Nanobody design against a Cytophagales DUF4160 protein

The target is a DUF4160 domain-containing protein from Cytophagales, possibly one domain of a longer chain. Its binding site consists mainly of one helix face and a neighbouring loop.

Target sequence: MPTVALLDGIKIEIFFRDHVPPHIHATSAEHEVLIVIEDGSIYEGSLPRKQLRIAVEYVQNNRTKLLDIWEKYNQK

Starting nanobody (VHH): QVQLQESGGGLVQAGESLRLSCAASGGVESIDRLGWFRQAPGKEREFVASIIISIGFTYAMDFVKGRFTISRDNSKNTLYLQMNSLKPEDTAVYYCAAQTRDSPPGLRSRFQYWGQGTQVTVSS

Modelled complex:
């Protein structure tokens, strides 16, 4: 299941066979952002400021867990 | 075009502190994120910490937790890295890097501009 967290209306997902670098998708209503797990960079997209802070803070606080999930979902 | 210049590196004893500075100029209004990386001899360059300009959020690696603090002086477009309780393992060239909103993607597409680096050496 790609959903790894639901935070105050923000859905955090890691998809199977997704492109590198390892990233999460954070979705809130019609907005979507891709955040690089290792350094918190915004790869693509956007969220409103409050939702963006929640998403990047989640990624920072869960980096090891998210990288483990990424590796599991993107093994050969 | 964004230009970055680091300063503040040097030789210190284990347990001491240093403050690194990075002056940003040229197209600074397009910068979305400023960050620090480091590269020790024989190792790959690694991410240390960054600040997302629009929301003031700091994103940092666990290995620097509680010891390094990233901050920014908005009036001078200057990024700082306060390094406390330094260890010999912190010895590296420290690089300032900038991510701009409009740069195309690539292996390091999110940090497209780099300074020349400043050497930090921590002796035991």
């Amino acid at each position: 299941m790609p959903t790894v967290a639901l935070l105050d209306g923000i859905k955090i997902e890691i998809f199977f066979r997704d492109h590198v670098p390892p990233h999460i998708h954070a979705t809130s209503a019609e907005h979507e952002v891709l955040i690089v797990i290792e350094d918190g960079s915004i790869y693509e997209g956007s969220l409103p400021r409050k939702q963006l802070r929640i998403a990047v803070e989640y990624v920072q606080n869960n980096r090891t867990k998210l990288l483990d999930i990424w590796e599991k979902y993107n093994q050969k | 075009q964004v230009q970055l210049q680091e300063s503040g590196g040097g030789l210190v004893q284990a347990g001491e502190s240093l403050r690194l500075s990075c002056a940003a100029s040229g197209g600074v209004e397009s910068i979305d994120r400023l960050g620090w990386f480091r590269q020790a001899p024989g190792k790959e360059r690694e991410f240390v910490a960054s600040i997302i300009i629009s929301i003031g959020f700091t994103y940092a690696m666990d290995f620097v937790k509680g010891r390094f603090t990233i901050s920014r002086d908005n009036s001078k477009n200057t990024l700082y890295l306060q390094m406390n309780s330094l260890k010999p393992e912190d010895t590296a060239v420290y690089y300032c890097a900038a991510q701009t909103r409009d740069s195309p993607p690539g292996l390091r597409s999110r940090f497209q501009y780099w300074g020349q680096g400043t050497q930090v050496t921590v002796s035991s």

The target's helix presents R49, L52, R53, V56, E57, V59, Q60 and R63, while its loop from I37 to E44 offers acidic side chains and exposed backbone. At the start, the binder's CDR2 lies along the helix, and CDR1 and CDR3 meet the loop. Numbering is sequential along each chain and follows no antibody scheme. All mutations are in the binder.

Every statement about binding here comes from a prediction of the interface, so neither structures nor outcomes are measured.

Variant 1. I55->R + F57->L + T58->F alters CDR2, where I55 rests on target R49 and R53, F57 covers target V56, E57 and Q60, and T58 grazes that same Q60. The variant is predicted to bind far worse than the start and has no reliable placement. Disrupted packing along the helix is a plausible cause.

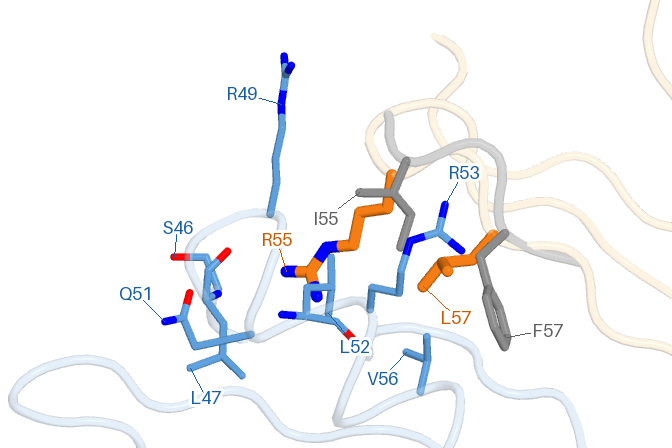
I55->R and F57->L overlaid on the earlier pose near target R49, R53 and V56, with old side chains gray, new ones orange and target residues blue. Each close-up shows one of several predicted models, with close polar atoms joined by dashes; the text follows the consensus of the predictions, so the two can differ.

Variant 2. S50->I + Y59->L replaces a serine that brushes target D39 and a tyrosine that spans loop and helix, hydrogen bonding to target R63 and the I37 backbone. The calculation strongly disfavors the pair. The binding geometry is uncertain, but leucine cannot supply those hydrogen bonds, which may contribute.

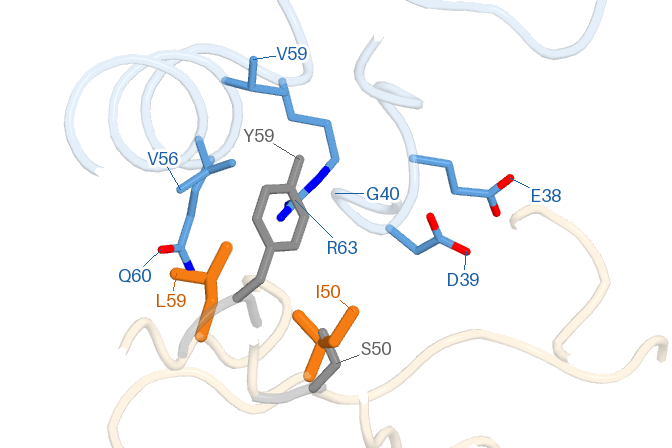
Y59->L and S50->I on the earlier pose, with target D39, Q60 and R63.

Variant 3. In R33->H + F57->S + Y59->K, both CDR2 aromatics change along with an arginine that hydrogen bonds to the target's G40 backbone. Predicted affinity decreases sharply, and no dependable complex emerges. The mutations probably disturb the hold on helix and loop together.

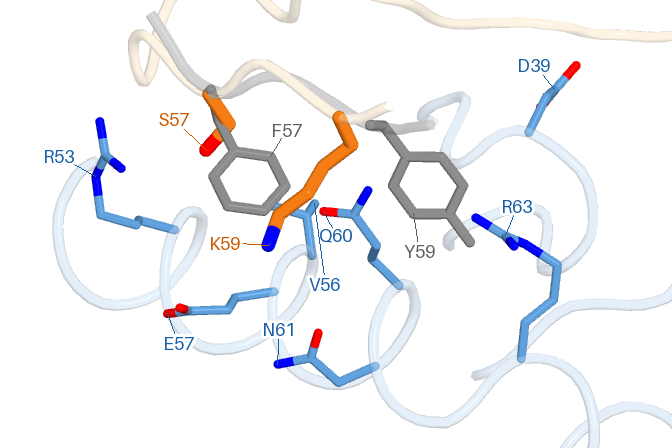
Y59->K and F57->S on the earlier pose, with target D39, V56 and Q60.

Variant 4. I55->T + T58->N changes the isoleucine lying against target R49 and R53 and the threonine beside target Q60. This is expected to reduce affinity greatly. The new contacts cannot be trusted, though threonine may cover the arginines' hydrocarbon stems less well than isoleucine does.

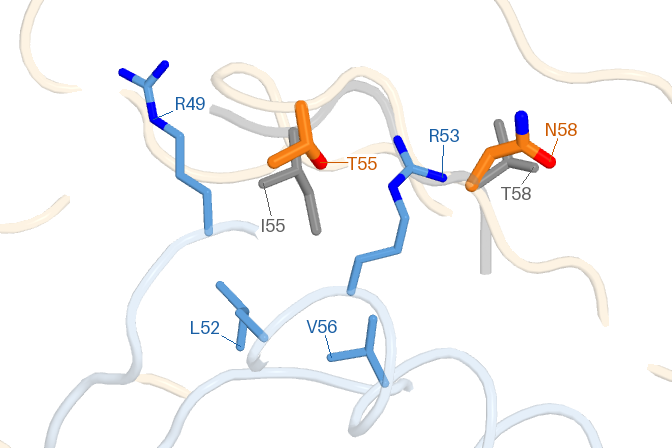
I55->T and T58->N on the earlier pose, with target R49, L52 and R53.

Variant 5. F57->W + Y59->L enlarges the ring over target V56, E57 and Q60 and removes the tyrosine reaching target I37. The result is heavily disfavored by the calculation, with no convincing placement. Y59->L is shared with variant 2, making it a suspect, but neither variant isolates it.

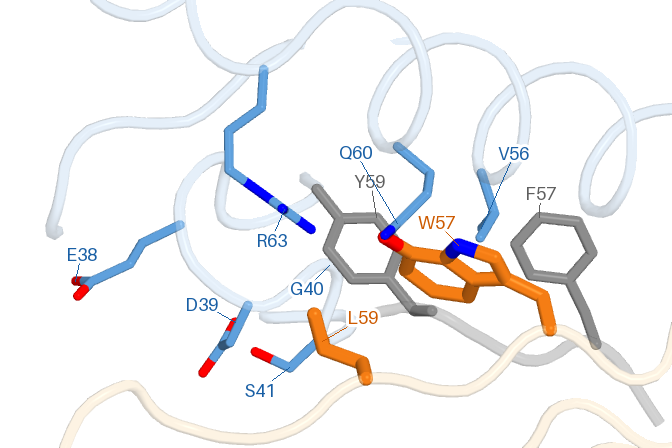
Y59->L and F57->W with target D39, V56, Q60 and R63.

Variant 6. I55->A + F57->I + T58->D changes three residues facing the target helix from R49 to Q60. Predicted affinity falls steeply, and the binder's position is unresolved. Smaller side chains at 55 and 57 likely leave the helix poorly covered.

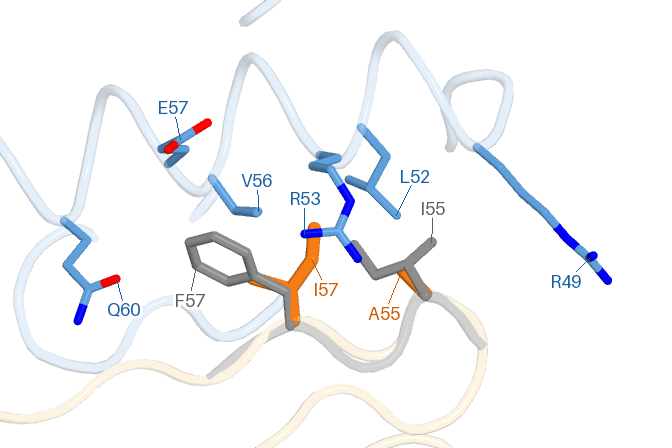
F57->I and I55->A on the earlier pose, with target R49, R53, V56 and Q60.

Variant 7. G56->D + P105->K replaces a glycine in faint contact with target R53 and a proline resting on target Y43. The variant is predicted to bind better and becomes the best design so far. Binder K105 forms a salt bridge with target E44, the D56 backbone hydrogen bonds to target R53, and I55 reaches target V56. Charge pairing at the acidic loop probably helps, although either mutation could be responsible.

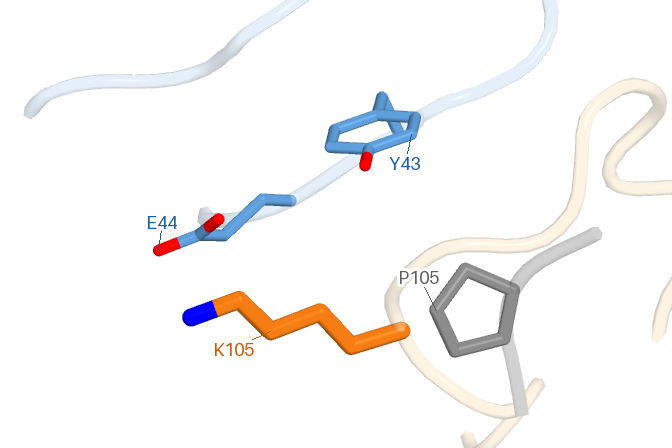
P105->K with target Y43 and E44.

Variant 8. R33->T + I55->Q + F57->R changes the arginine bonded to target G40 and two hydrophobic residues covering the target helix around R53 and V56. Compared with variant 7, it is predicted to bind much worse. No trustworthy arrangement is found; polar replacements may pack badly, and the helix's arginines could repel the added positive charge.

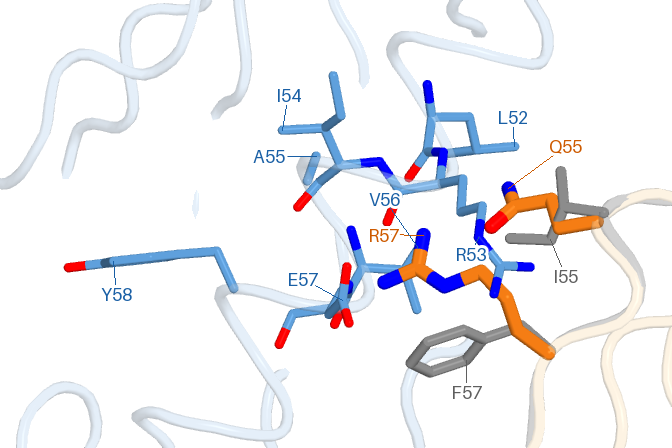
I55->Q and F57->R on the earlier pose, with target L52, R53, V56 and E57.

Variant 9. S50->N + I52->Y enlarges a residue skimming target D39 and another touching target V56. Predicted affinity decreases. Binder Y52 keeps the V56 contact and bonds to the target's I42 backbone, but binder R33 and Q99 lose their hydrogen bonds to the loop. The bulky ring may gain its contacts at its neighbours' expense.

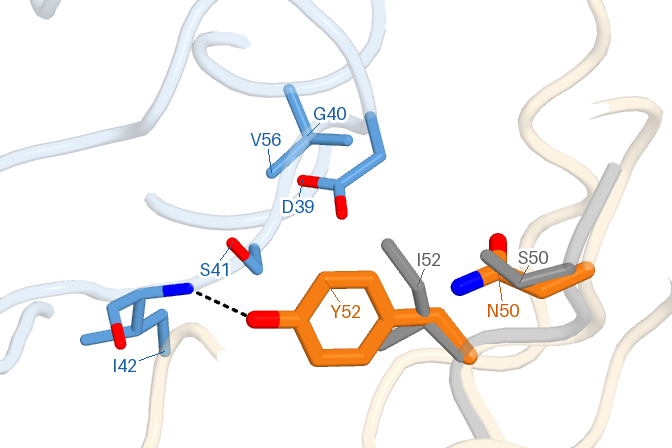
I52->Y and S50->N with target D39, I42 and V56.

Variant 10. D56->N + T58->K alters residues whose backbones hydrogen bond to target R53 and Q60, respectively. The calculation disfavors the change and leaves the geometry in doubt. Removing a negative charge and adding a positive one may suit the arginine-rich helix poorly.

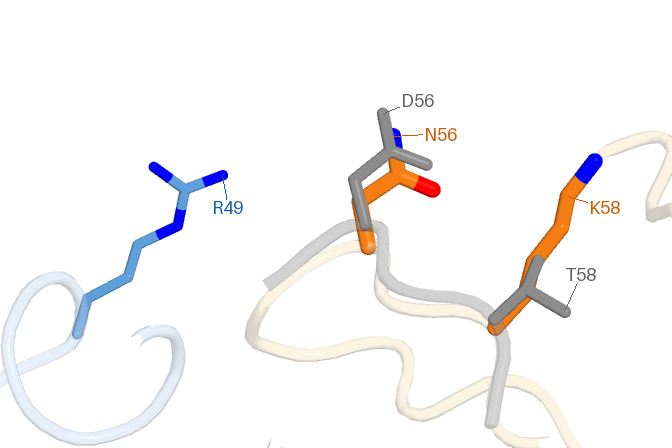
D56->N and T58->K with target R49.

Variant 11. R33->W + Y59->Q replaces the side chains bonded to the target's backbone at G40 and I37. Predicted affinity is about unchanged, and the pair is not kept. Both new residues bond to the target's D39 backbone, Q59 also bonds to target R63, and binder R110 gains a salt bridge with target D39. Tyrosine is thus replaceable in this setting, perhaps because new polar contacts compensate.

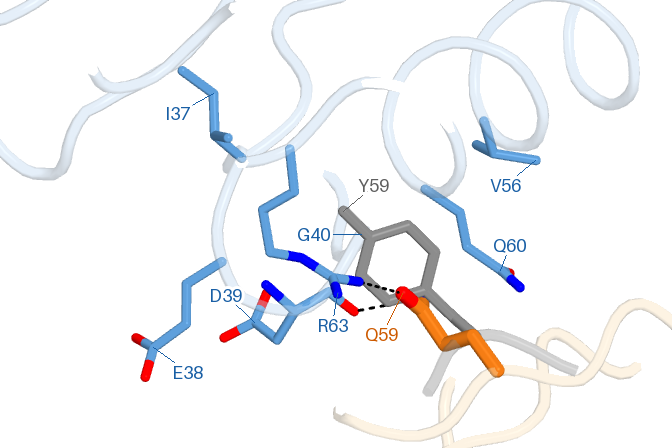
Y59->Q with target I37, D39, Q60 and R63.

Variant 12. I55->M + R110->L changes the isoleucine on the helix and an arginine that hydrogen bonds to the target's I42 and Y43 backbone. The pair is expected to reduce affinity. L110 makes neither bond, while M55 keeps target L52 and R53 but loses R49 and V56. Either loss could account for the decline.

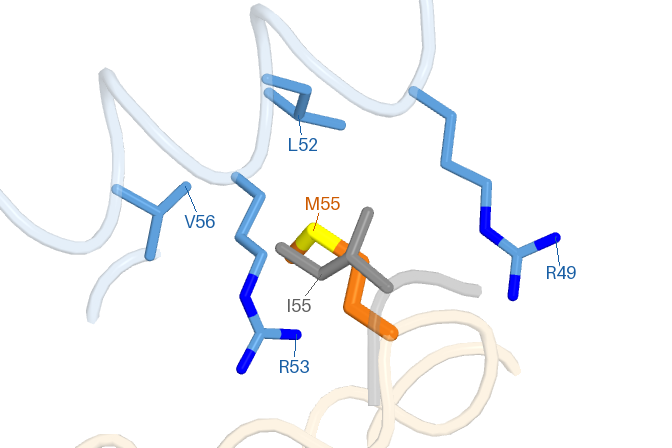
I55->M with target R49, L52, R53 and V56.

Variant 13. I52->S + R108->H affects a contact with target V56 and a glancing one with target P21. The calculation shows no real preference, so variant 7 stays. S52 has no lasting contact and H108 remains peripheral, suggesting that the packing at binder position 52 contributes little.

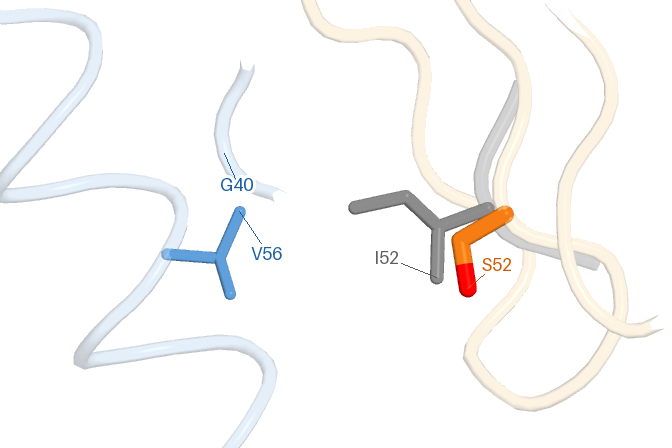
I52->S with target G40 and V56.

Variant 14. R33->Q + R108->Y + F111->W replaces the arginine bonded to target G40, the arginine near target P21 and a phenylalanine against target D39. Predicted affinity increases greatly, and all three join the best design so far. W111 keeps the packing and adds a hydrogen bond to D39, Q33 bonds to that residue's backbone, and Y108 makes no steady contact. Better hydrogen bonding around target D39 is the likely reason, since tryptophan has a ring NH that phenylalanine lacks, but the individual effects are not separated.

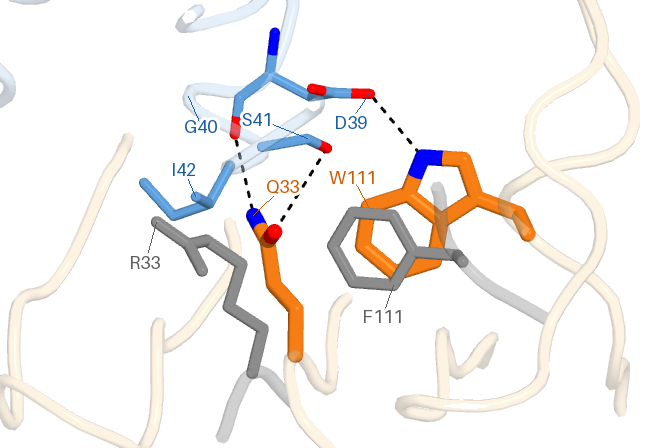
R33->Q and F111->W with target D39, G40, S41 and I42.

Variant 15. D32->E + Q99->I changes an aspartate with no stable target contact and a glutamine hydrogen bonded to target S41. The calculation favors it over variant 14, and both mutations are carried forward. E32 stays off the target and I99 only grazes S41, so their own contacts do not explain the gain. The effect may be indirect: binder Q33 shifts its bond to the target's I42 backbone, and K105 regains its salt bridge with target E44.

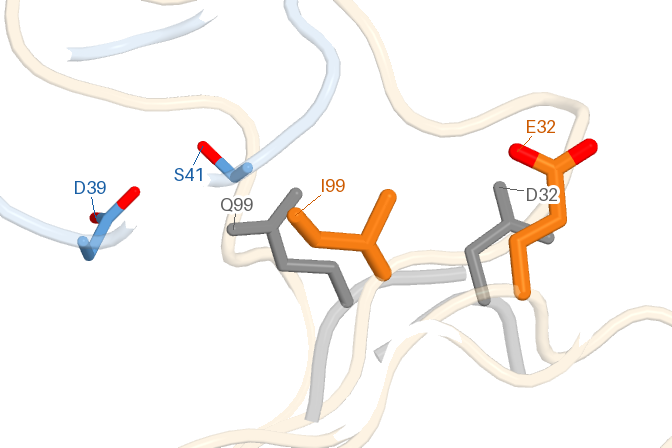
Q99->I and D32->E with target D39 and S41.

Variant 16. L107->S + Q112->H replaces a leucine lightly touching target V20 and P21 and a glutamine with no persistent contact. It is predicted to bind about as well as variant 15 and is not adopted. The S107 backbone bonds to target Y43, but binder K105 loses its salt bridge, so the changes may cancel.

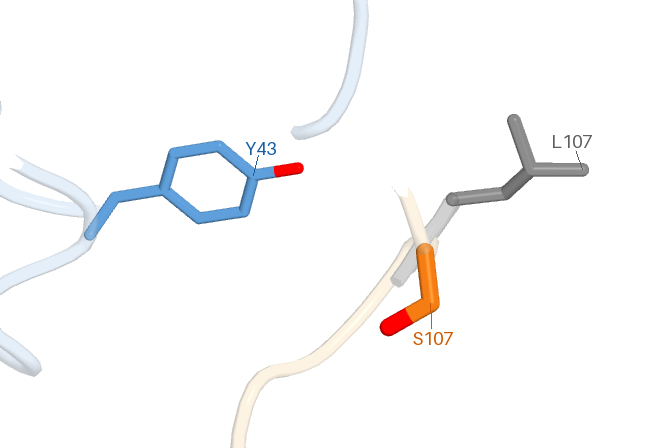
L107->S with target Y43.

Variant 17. I55->F + Y59->S changes the isoleucine against target R49, L52 and R53 and the tyrosine bridging loop and helix. A large reduction in affinity is expected. S59 scarcely reaches the tyrosine's former partners and lacks its bond to target I37, while F55 loses target R53. Serine is probably too short for this gap, and the larger ring may shift CDR2 along the helix.

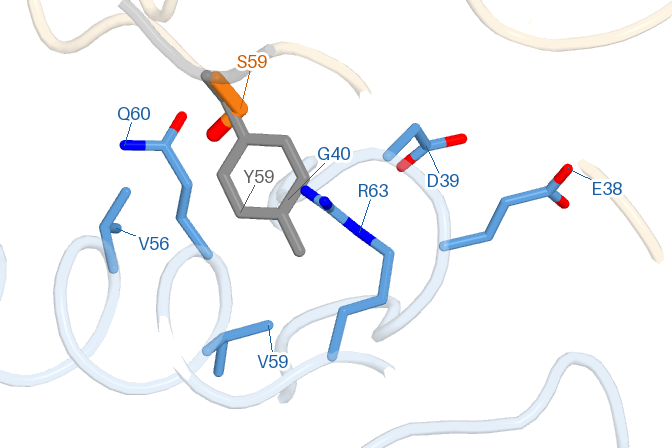
Y59->S with target D39, G40, V56, Q60 and R63.

The best design overall is variant 15, carrying D32->E + R33->Q + G56->D + Q99->I + P105->K + R108->Y + F111->W. It is predicted to bind far better than the start, with a confidently modelled interface.

Final sequence: QVQLQESGGGLVQAGESLRLSCAASGGVESIEQLGWFRQAPGKEREFVASIIISIDFTYAMDFVKGRFTISRDNSKNTLYLQMNSLKPEDTAVYYCAAITRDSPKGLYSRWQYWGQGTQVTVSS

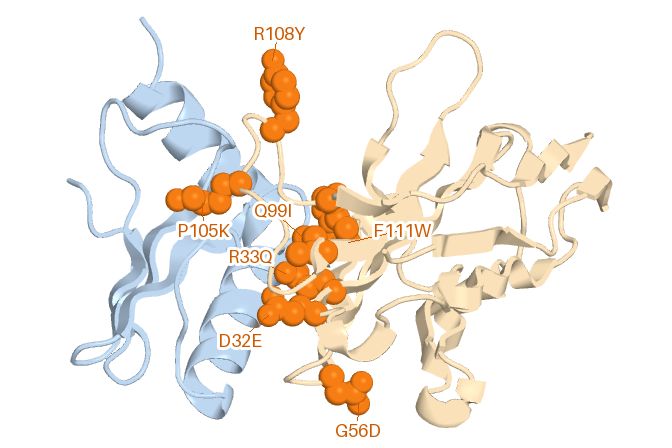
The final complex, with the target pale blue, the binder pale orange and side chains that differ from the start as orange spheres.

Along the target helix, the predictions favor hydrophobic packing from binder I55 and F57. Every variant that changes either is disfavored, even with other hydrophobic residues, though each includes additional mutations. Binder position 59 appears to need a neutral side chain long enough to hydrogen bond to the loop backbone: tyrosine, or glutamine when paired with W33. Variants with leucine, lysine or serine there are strongly disfavored.

At the target loop, the predictions favor hydrogen bond donors and complementary charge: binder W111 against target D39, binder Q33 and R110 at the backbone around target I42, and binder K105 opposite target E44. Binder position 52 tolerates a small residue, and 108 makes little contact. The calculations argue against added bulk at binder 50 and 52 together, extra positive charge in CDR2, and loss of the hydrogen bonding from R110.